Scientist: The target is the transcriptional activator HlyU from Hyphomicrobiales, with this sequence: MSFLKRLFGGGARETAAEPAPAKQVEHKGFTIVAMPYKADGQYQTCGVVFREIDGVVKEHKFIRADRFAGIEDAAEVSIRKGIQLVDEQGERIFDRD
The starting binder is a 76-residue minibinder: HLSLRERKRRVYRRLLRRYRPEMAPYVDEIIDELERQNIDVDIDDLSTEESQKNIVSILEPFFRIVMRKLLRRLLQ

Predicted complex (target, then binder):
Amino acid sequence: MSFLKRLFGGGARETAAEPAPAKQVEHKGFTIVAMPYKADGQYQTCGVVFREIDGVVKEHKFIRADRFAGIEDAAEVSIRKGIQLVDEQGERIFDRD
Amino acid sequence: HLSLRERKRRVYRRLLRRYRPEMAPYVDEIIDELERQNIDVDIDDLSTEESQKNIVSILEPFFRIVMRKLLRRLLQ
Repeated sequence: MSFLKRLFGGGARETAAEPAPAKQVEHKGFTIVAMPYKADGQYQTCGVVFREIDGVVKEHKFIRADRFAGIEDAAEVSIRKGIQLVDEQGERIFDRD
Repeated sequence: HLSLRERKRRVYRRLLRRYRPEMAPYVDEIIDELERQNIDVDIDDLSTEESQKNIVSILEPFFRIVMRKLLRRLLQ
């Protein structure tokens, strides 16, 4: 939640409401949280995939290009993108390039 | 054989040159900031001008962070 405020909170024109946690699912032992945020009058697809591994919470934050007029649509797509990430990469999503 | 970072660098540089050329010289610093914050901005499905402009808009706050960091260094 607060990472989006730090990420976008430096602008003088910050009028967006805090990102509401719109949707959360568990998938293959990963937690996927949709965190859509308001951008240019629409909602940006955005989320976090996280998992506790060996006592450490690992996380992968993602932003995708699609925007939607409704927050519910943005949240649904954000969850699907997180599921796709887990299916394609598994724990490698926490690796650095 | 291009790494994901290098593929992103080429895409971001192309989009920034087209839509926000003042940001393009700082693409490496923008990517460094994304990596420091552990944020993955995807480069798939950029077939429309709208999606391309959305990516550029997503990168802008990171560019502002880069500029603030450079300014702080100059003022020290």
Which part of the target does it sit on?

Colleague: Mostly on one edge strand, target E59 to I63, and the loop after it, R64 to R67. Target Q44 lies alongside, K81 sits on a nearby helix, and F3, L4 and F8 form a greasy patch on another. The binder brings a loop, residues 38 to 47, and its third helix. In the loop, I39 packs on K61 and I63, and D40 and D42 pair with the strand through their backbones. On the helix, N54 and S57 reach A65 and R67, while I58 packs on Q44 and I63. All of this, structures and effects on binding alike, is estimated from models and remains untested by experiment.

Scientist: Take I39->L/I58->Y first. I39 packs on target K61 and I63, and I58 on Q44 and I63. Does the mutant hold up?

Colleague: No, it is a much poorer predicted binder, so the start remains the best design so far. L39 keeps only K61 and Y58 only I63. The binder shifts, and S57 loses its hydrogen bond to R67, even though D42 and D44 gain salt bridges with K81. Perhaps the bulkier, more polar tyrosine suits this spot badly, but the two mutations aren't separated.

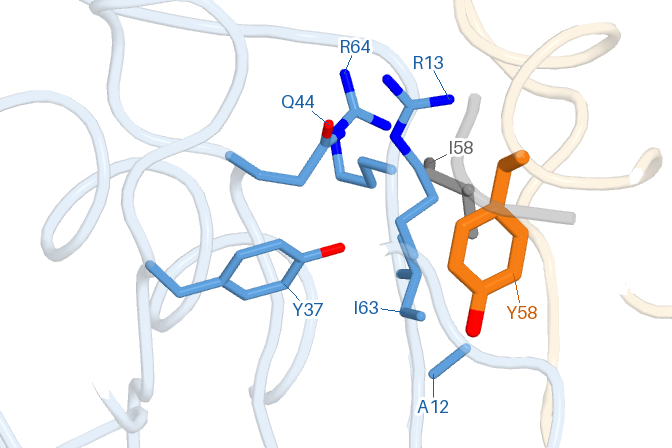
Close-up of I58->Y with target residues Y37, Q44, I63 and R64; the old side chain is gray, the new one orange and the target blue. These views use one predicted model apiece and draw its polar contacts as dashes; the description keeps to bonds found in a majority of the models.

Scientist: Next, D42->V/N54->Y. D42 pairs with I63 through its backbone and packs on R64. N54's side chain hydrogen-bonds to the backbone of A65 and packs on A65 and R67.

Colleague: Binding is predicted to be strongly impaired, and the start stays in place. The model can't place this mutant reliably, so there are no new contacts to read. One plausible factor is that valine removes a negative charge beside R64 and tyrosine replaces a small amide with a large ring.

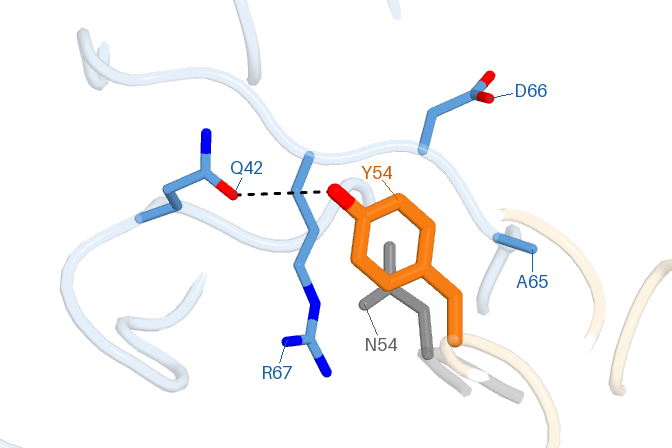
Close-up of N54->Y with target residues Q42, A65, D66 and R67.

Scientist: What about D40->E/S51->I/I58->Y? D40 hydrogen-bonds to H60, packs on H60 and F62, and pairs with K61 and I63 through its backbone. S51 only grazes A65, and I58 packs on Q44 and I63.

Colleague: This mutant is also a much poorer predicted binder and is dropped. Again the placement is unreliable. Glutamate keeps the charge of D40 but is longer, which may not fit so closely held a position; Y58 may contribute too.

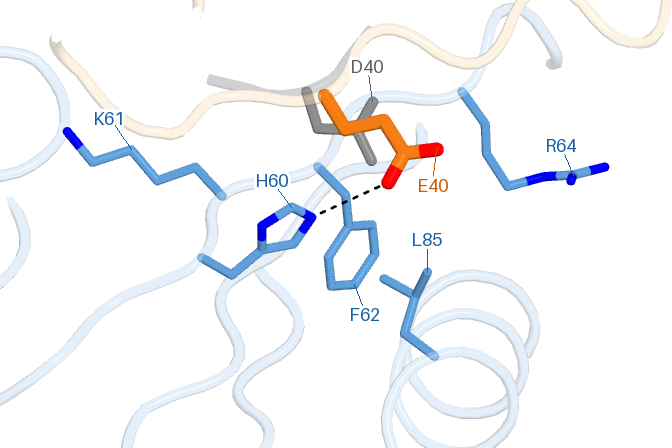
Close-up of D40->E with target residues H60, K61, F62 and R64.

Scientist: Then V41->D/I58->L. V41 packs on I63, and I58 on Q44 and I63.

Colleague: Predicted binding falls sharply, so the start still leads. Without a trustworthy pose, the contacts can't say why. A charged aspartate in place of a greasy side chain near I63 is a reasonable suspect.

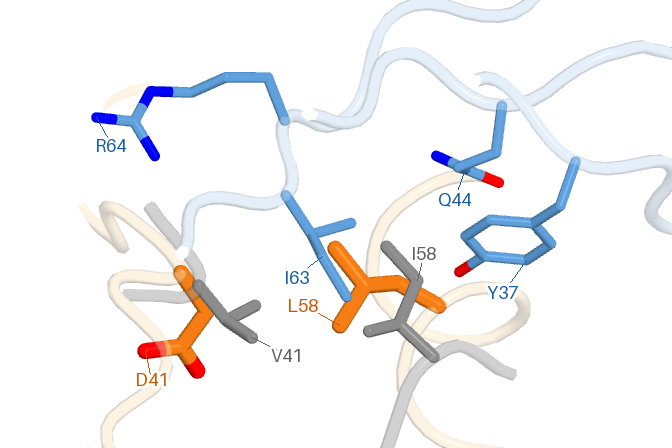
Close-up of V41->D and I58->L with target residues Y37, Q44, I63 and R64.

Scientist: Now L4->R/I55->R. L4 on the first helix lightly touches D97, and I55 packs on A65.

Colleague: The mutant is a poorer predicted binder, and we stay with the start. R4 does pack on D97, and P61 picks up F3, but R55 hardly reaches A65 and D42 loses its backbone pairing with I63. A charged arginine is probably a poor swap for isoleucine against A65.

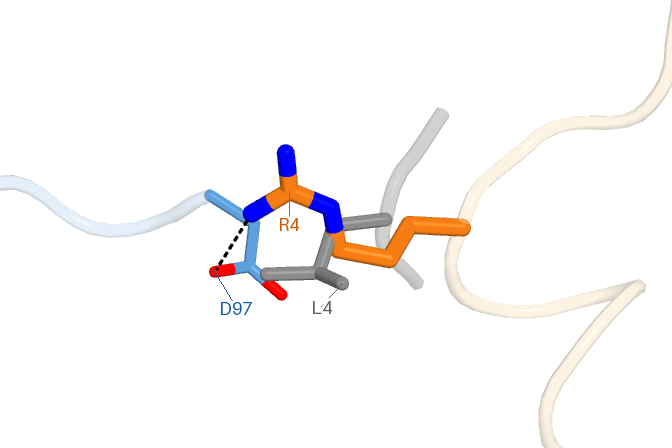
Close-up of L4->R with target residue D97.

Scientist: Move to the second helix: E35->K/Q37->M. E35 lightly touches R96, and Q37 lightly touches K61.

Colleague: That is a better predicted binder, and it becomes the best design so far. K35 packs on R96 and hydrogen-bonds to it through its backbone; M37 does the same to K61, also through its backbone. Elsewhere D42 and D44 form salt bridges with K81 and F62 packs on F8, while V41 loses its packing on I63. Charge doesn't explain lysine beside an arginine, and neither mutation can be credited alone.

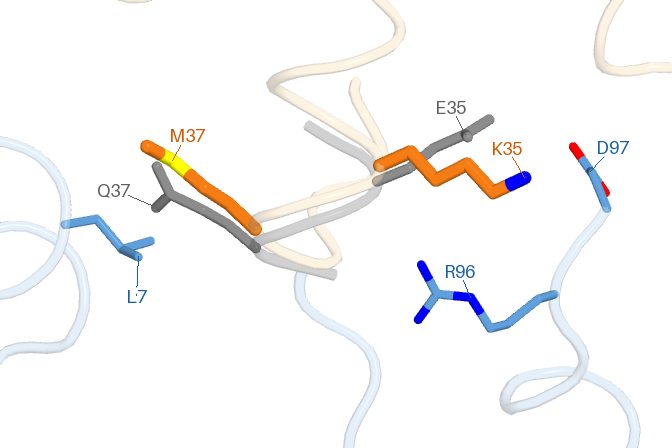
Close-up of E35->K and Q37->M with target residues L7, R96 and D97.

Scientist: On that background, N38->V/S51->T/I58->L. N38's side chain hydrogen-bonds to the backbone of E59, S51 grazes A65, and I58 packs on Q44 and I63.

Colleague: It is predicted to impair binding badly, so K35 and M37 stay without these additions. V38 only brushes E59 and K61, T51 packs on A65, and L58 keeps I63 but not Q44. Valine's side chain can't hydrogen-bond, which likely costs something at 38.

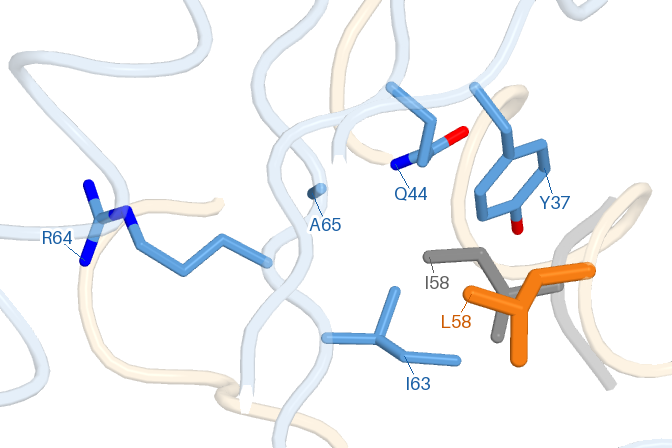
Close-up of I58->L with target residues Y37, Q44, I63 and A65.

Scientist: And I39->V/S47->D/S51->K? I39 now packs on L7, K61 and I63; S47 has no steady contact; S51 grazes A65.

Colleague: Here the mutant is a better predicted binder, and all three mutations are carried forward. V39 keeps only I63, D47 still touches nothing steadily, and K51 packs on A65 and forms a salt bridge with D66. F62 loses F8. The new opposite-charge pair at 51 is the likeliest help, though nothing isolates it.

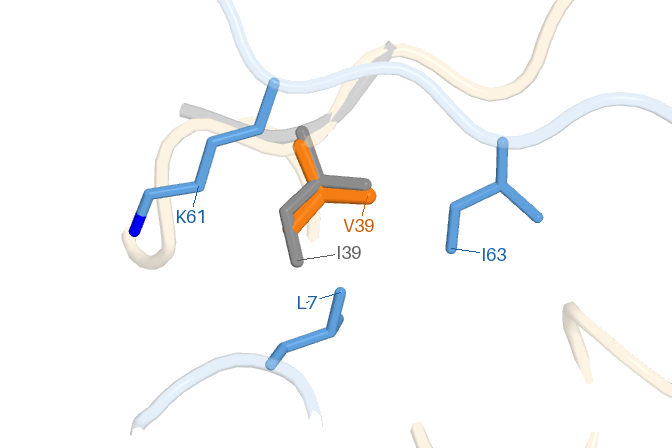
Close-up of I39->V with target residues L7, K61 and I63.

Scientist: Then V41->L/D42->E/K51->D. V41 lightly touches I63. D42 pairs with I63 through its backbone and makes salt bridges with R64 and K81. K51 has its salt bridge with D66.

Colleague: Far poorer, by prediction; the best design so far is unchanged. L41 packs on I63, but E42 loses both salt bridges and K81 altogether. D51 still packs on A65, now with its negative charge near D66, and that repulsion probably hurts.

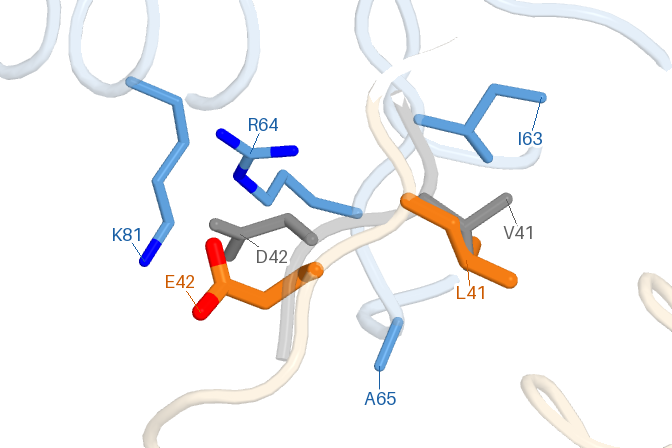
Close-up of V41->L and D42->E with target residues I63, R64 and K81.

Scientist: Try M37->G/S57->T. M37 packs on L4 and F8 of the target, and S57 hydrogen-bonds to R67.

Colleague: This one is a poorer predicted binder and isn't kept. G37 only brushes K61, T57 barely meets R67 without the hydrogen bond, and K35 gains a backbone hydrogen bond to R96. Glycine has no side chain to cover the greasy patch, a likely part of the loss.

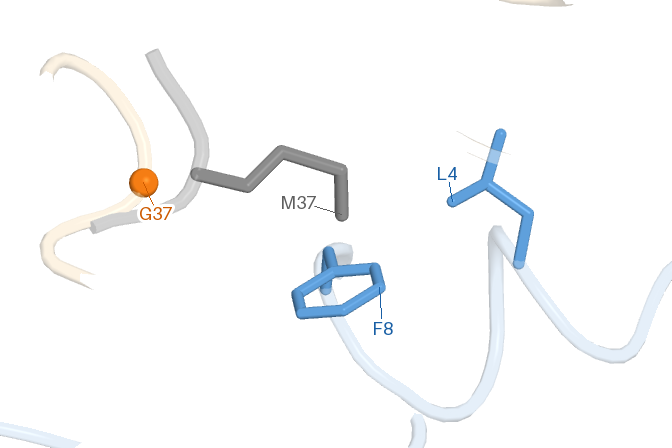
Close-up of M37->G with target residues L4 and F8.

Scientist: K8->R/R68->K swaps positive charges on the first and third helices. Neither old residue has a steady target contact.

Colleague: Even so, binding is predicted to be impaired, and the best design so far stands. The new residues don't touch the target steadily either. D42 stops packing on K81, but the contacts don't explain why these swaps would cause that.

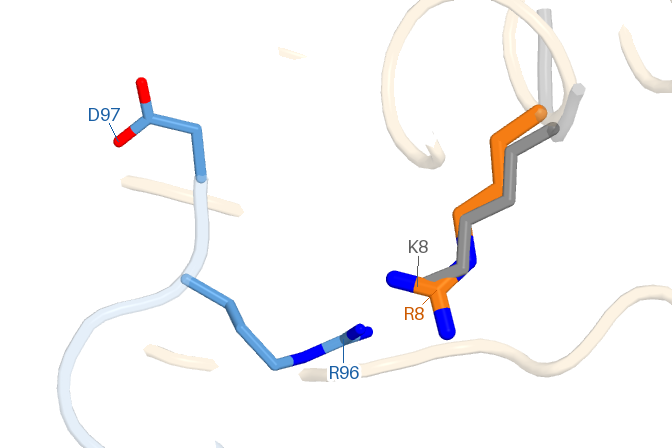
Close-up of K8->R with target residues R96 and D97.

Scientist: How about L4->Y/I55->V/I58->A? L4 has no steady contact now, I55 packs on A65, and I58 on Q44 and I63.

Colleague: The mutant is a poorer predicted binder, so it goes no further. Y4 packs on R96 and V55 keeps A65, but A58 only grazes Y37 and I63. D40 trades H60 and F62 for a salt bridge with R96. Alanine is probably too small to fill the place of I58.

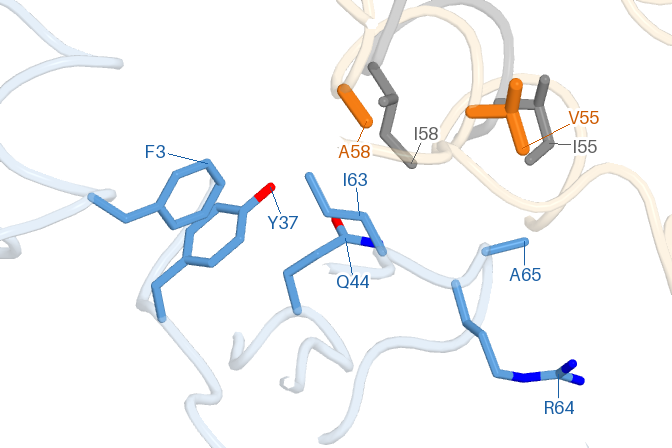
Close-up of I55->V and I58->A with target residues Y37, Q44, I63 and A65.

Scientist: V39->T/L70->R next. V39 packs on I63; L70 touches nothing steadily.

Colleague: Predicted binding gets worse, and V39 and L70 stay. T39 still packs on I63 and R70 makes no steady contact, so the contact list is little help. Threonine's added polarity beside I63 may matter.

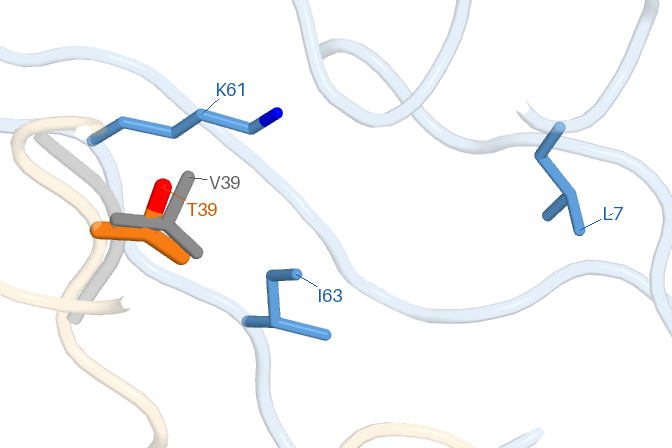
Close-up of V39->T with target residues L7, K61 and I63.

Scientist: And V41->I/E50->I? V41 grazes I63, and E50 grazes Q42.

Colleague: Also a poorer predicted binder, so nothing changes. I41 touches I63 as lightly as before, and I50 loses Q42. That is a thin explanation, and the cause remains open.

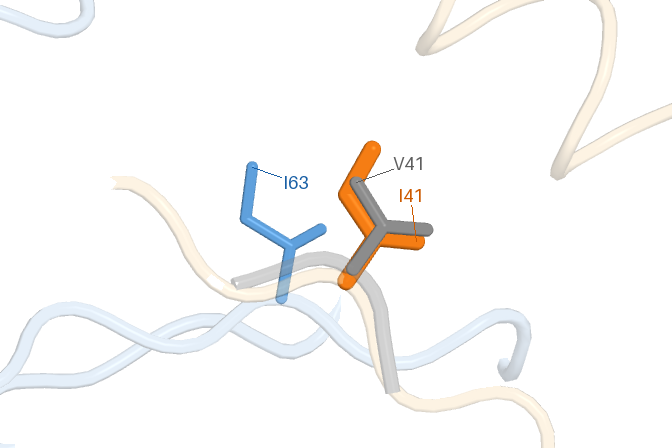
Close-up of V41->I with target residue I63.

Scientist: D40->L/D42->I/L46->M puts greasy residues in the loop. D40 has its H60 hydrogen bond and F62 packing, D42 its salt bridges with R64 and K81, and L46 a light touch on A65.

Colleague: It is predicted to impair binding severely, and the aspartates stay. Both backbone pairings survive, with L40 packing on F62 and L85 and I42 on F62 and R64. The H60 hydrogen bond and D42's salt bridges are gone, and D44 switches from K81 to R64. Losing two negative charges near basic residues is the likely cost.

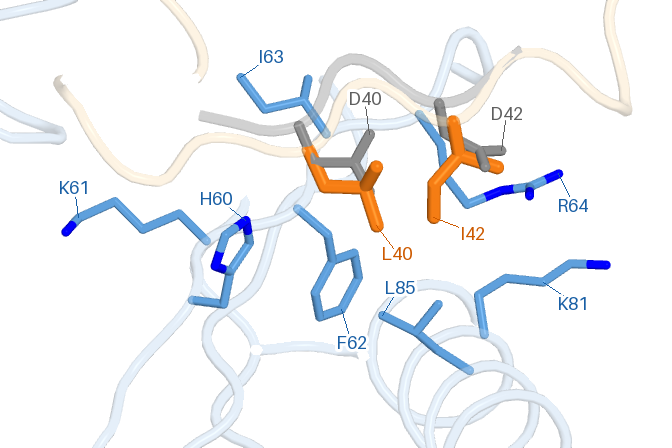
Close-up of D40->L and D42->I with target residues H60, F62, R64 and K81.

Scientist: Suppose 42 stays polar but loses its charge: D42->Q/I65->W. I65 has no steady contact.

Colleague: That leaves predicted binding about the same, so the best design so far is retained. Q42 keeps the backbone pairing with I63, packs on F62 and R64, and hydrogen-bonds to R64. D44 moves its salt bridge from K81 to R64, and W65 touches nothing steadily. The polar amide seems able to stand in for the lost charge.

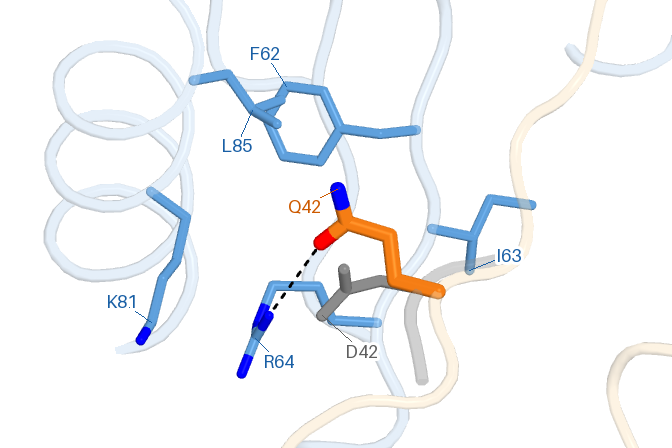
Close-up of D42->Q with target residues F62, I63, R64 and K81.

Scientist: D44->E/E50->D/N54->Q makes small changes of length. D44 has a salt bridge with K81, E50 grazes Q42, and N54 hydrogen-bonds to R67 and to the backbone of A65.

Colleague: Still, the mutant is a poorer predicted binder and is set aside. E44 loses K81 and only grazes R64; D50 loses Q42. Q54 finds new hydrogen bonds, to Q44 and the backbone of D66, in place of the old pair. The lost K81 salt bridge may weigh most.

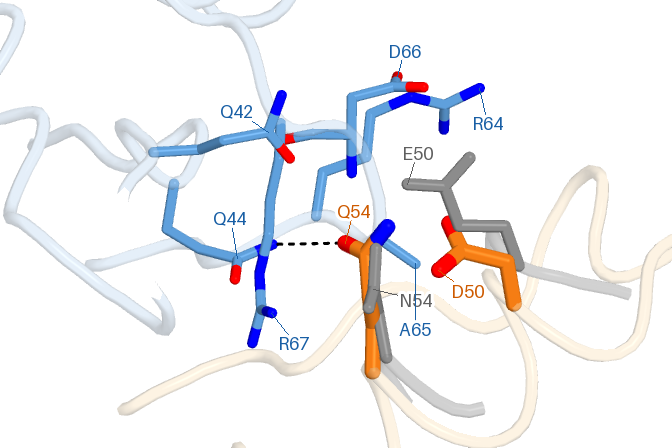
Close-up of E50->D and N54->Q with target residues Q42, Q44, A65 and R67.

Scientist: D42->N/D44->S/N54->Q, then. The old contacts are those salt bridges to R64 and K81, plus N54's hydrogen bonds.

Colleague: A much poorer predicted binder, and not carried forward. The model gives no dependable placement. Removing two negative charges opposite R64 and K81 is a likely contributor, although glutamine at 42 alongside D44 was tolerated.

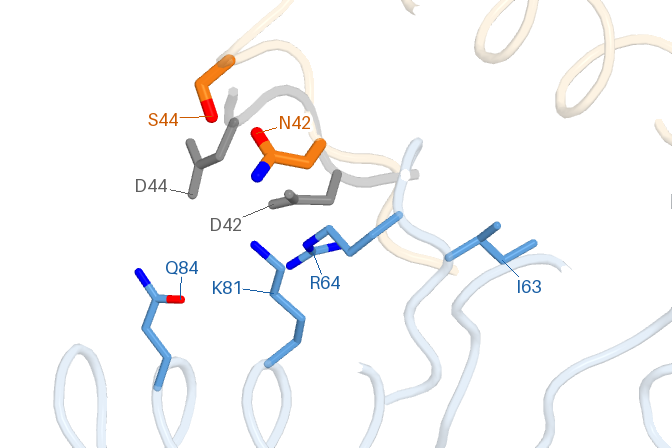
Close-up of D42->N and D44->S with target residues I63, R64 and K81.

Scientist: What of V39->A/V41->L/S57->K? V39 packs on I63, V41 grazes it, and S57 hydrogen-bonds to R67.

Colleague: Predicted binding drops heavily, so the best design so far keeps its place. A39 packs on F8 instead of I63, and L41 packs on I63. K57 makes a salt bridge with the binder's own D40 but sits near R67, where like charges probably repel.

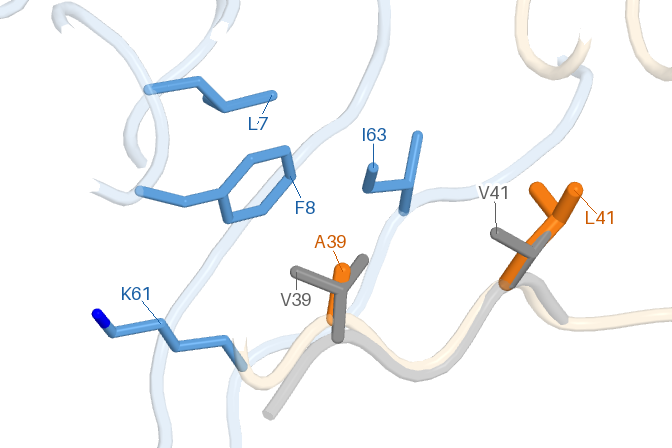
Close-up of V39->A and V41->L with target residues L7, F8, K61 and I63.

Scientist: So which design comes out on top?

Colleague: The one with E35->K/Q37->M and I39->V/S47->D/S51->K, a far better predicted binder than the start: HLSLRERKRRVYRRLLRRYRPEMAPYVDEIIDELKRMNVDVDIDDLDTEEKQKNIVSILEPFFRIVMRKLLRRLLQ

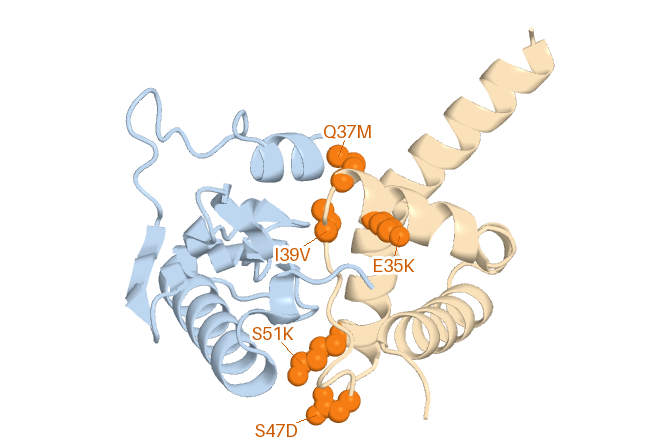
The whole final complex, with the target pale blue, the binder pale orange and the side chains that differ from the start as orange spheres.

Scientist: What does this target want from a binder?

Colleague: The predictions favor a polar, acidic loop along the strand. Keep D40 by H60 and F62, since neither a longer acid nor a greasy residue does well there. At 42, aspartate or glutamine suits R64; valine and isoleucine appear only in much poorer mutants. D44 should stay short and acidic for K81. Beside I63, a modest greasy residue fits at 39, and valine remains the safest choice at 41.

On the third helix, the predictions favor isoleucine at 58, against Q44 and I63; tyrosine, leucine and alanine all appear in losing mutants. They also favor N54 and S57 near A65 and R67, and lysine at 51 facing D66, where aspartate brings like charges together. At 37, methionine covers L4 and F8 better than glycine. Avoid positive charge near R67 and arginine against A65. Most mutations were tested together, so these are leanings rather than proven rules for single residues.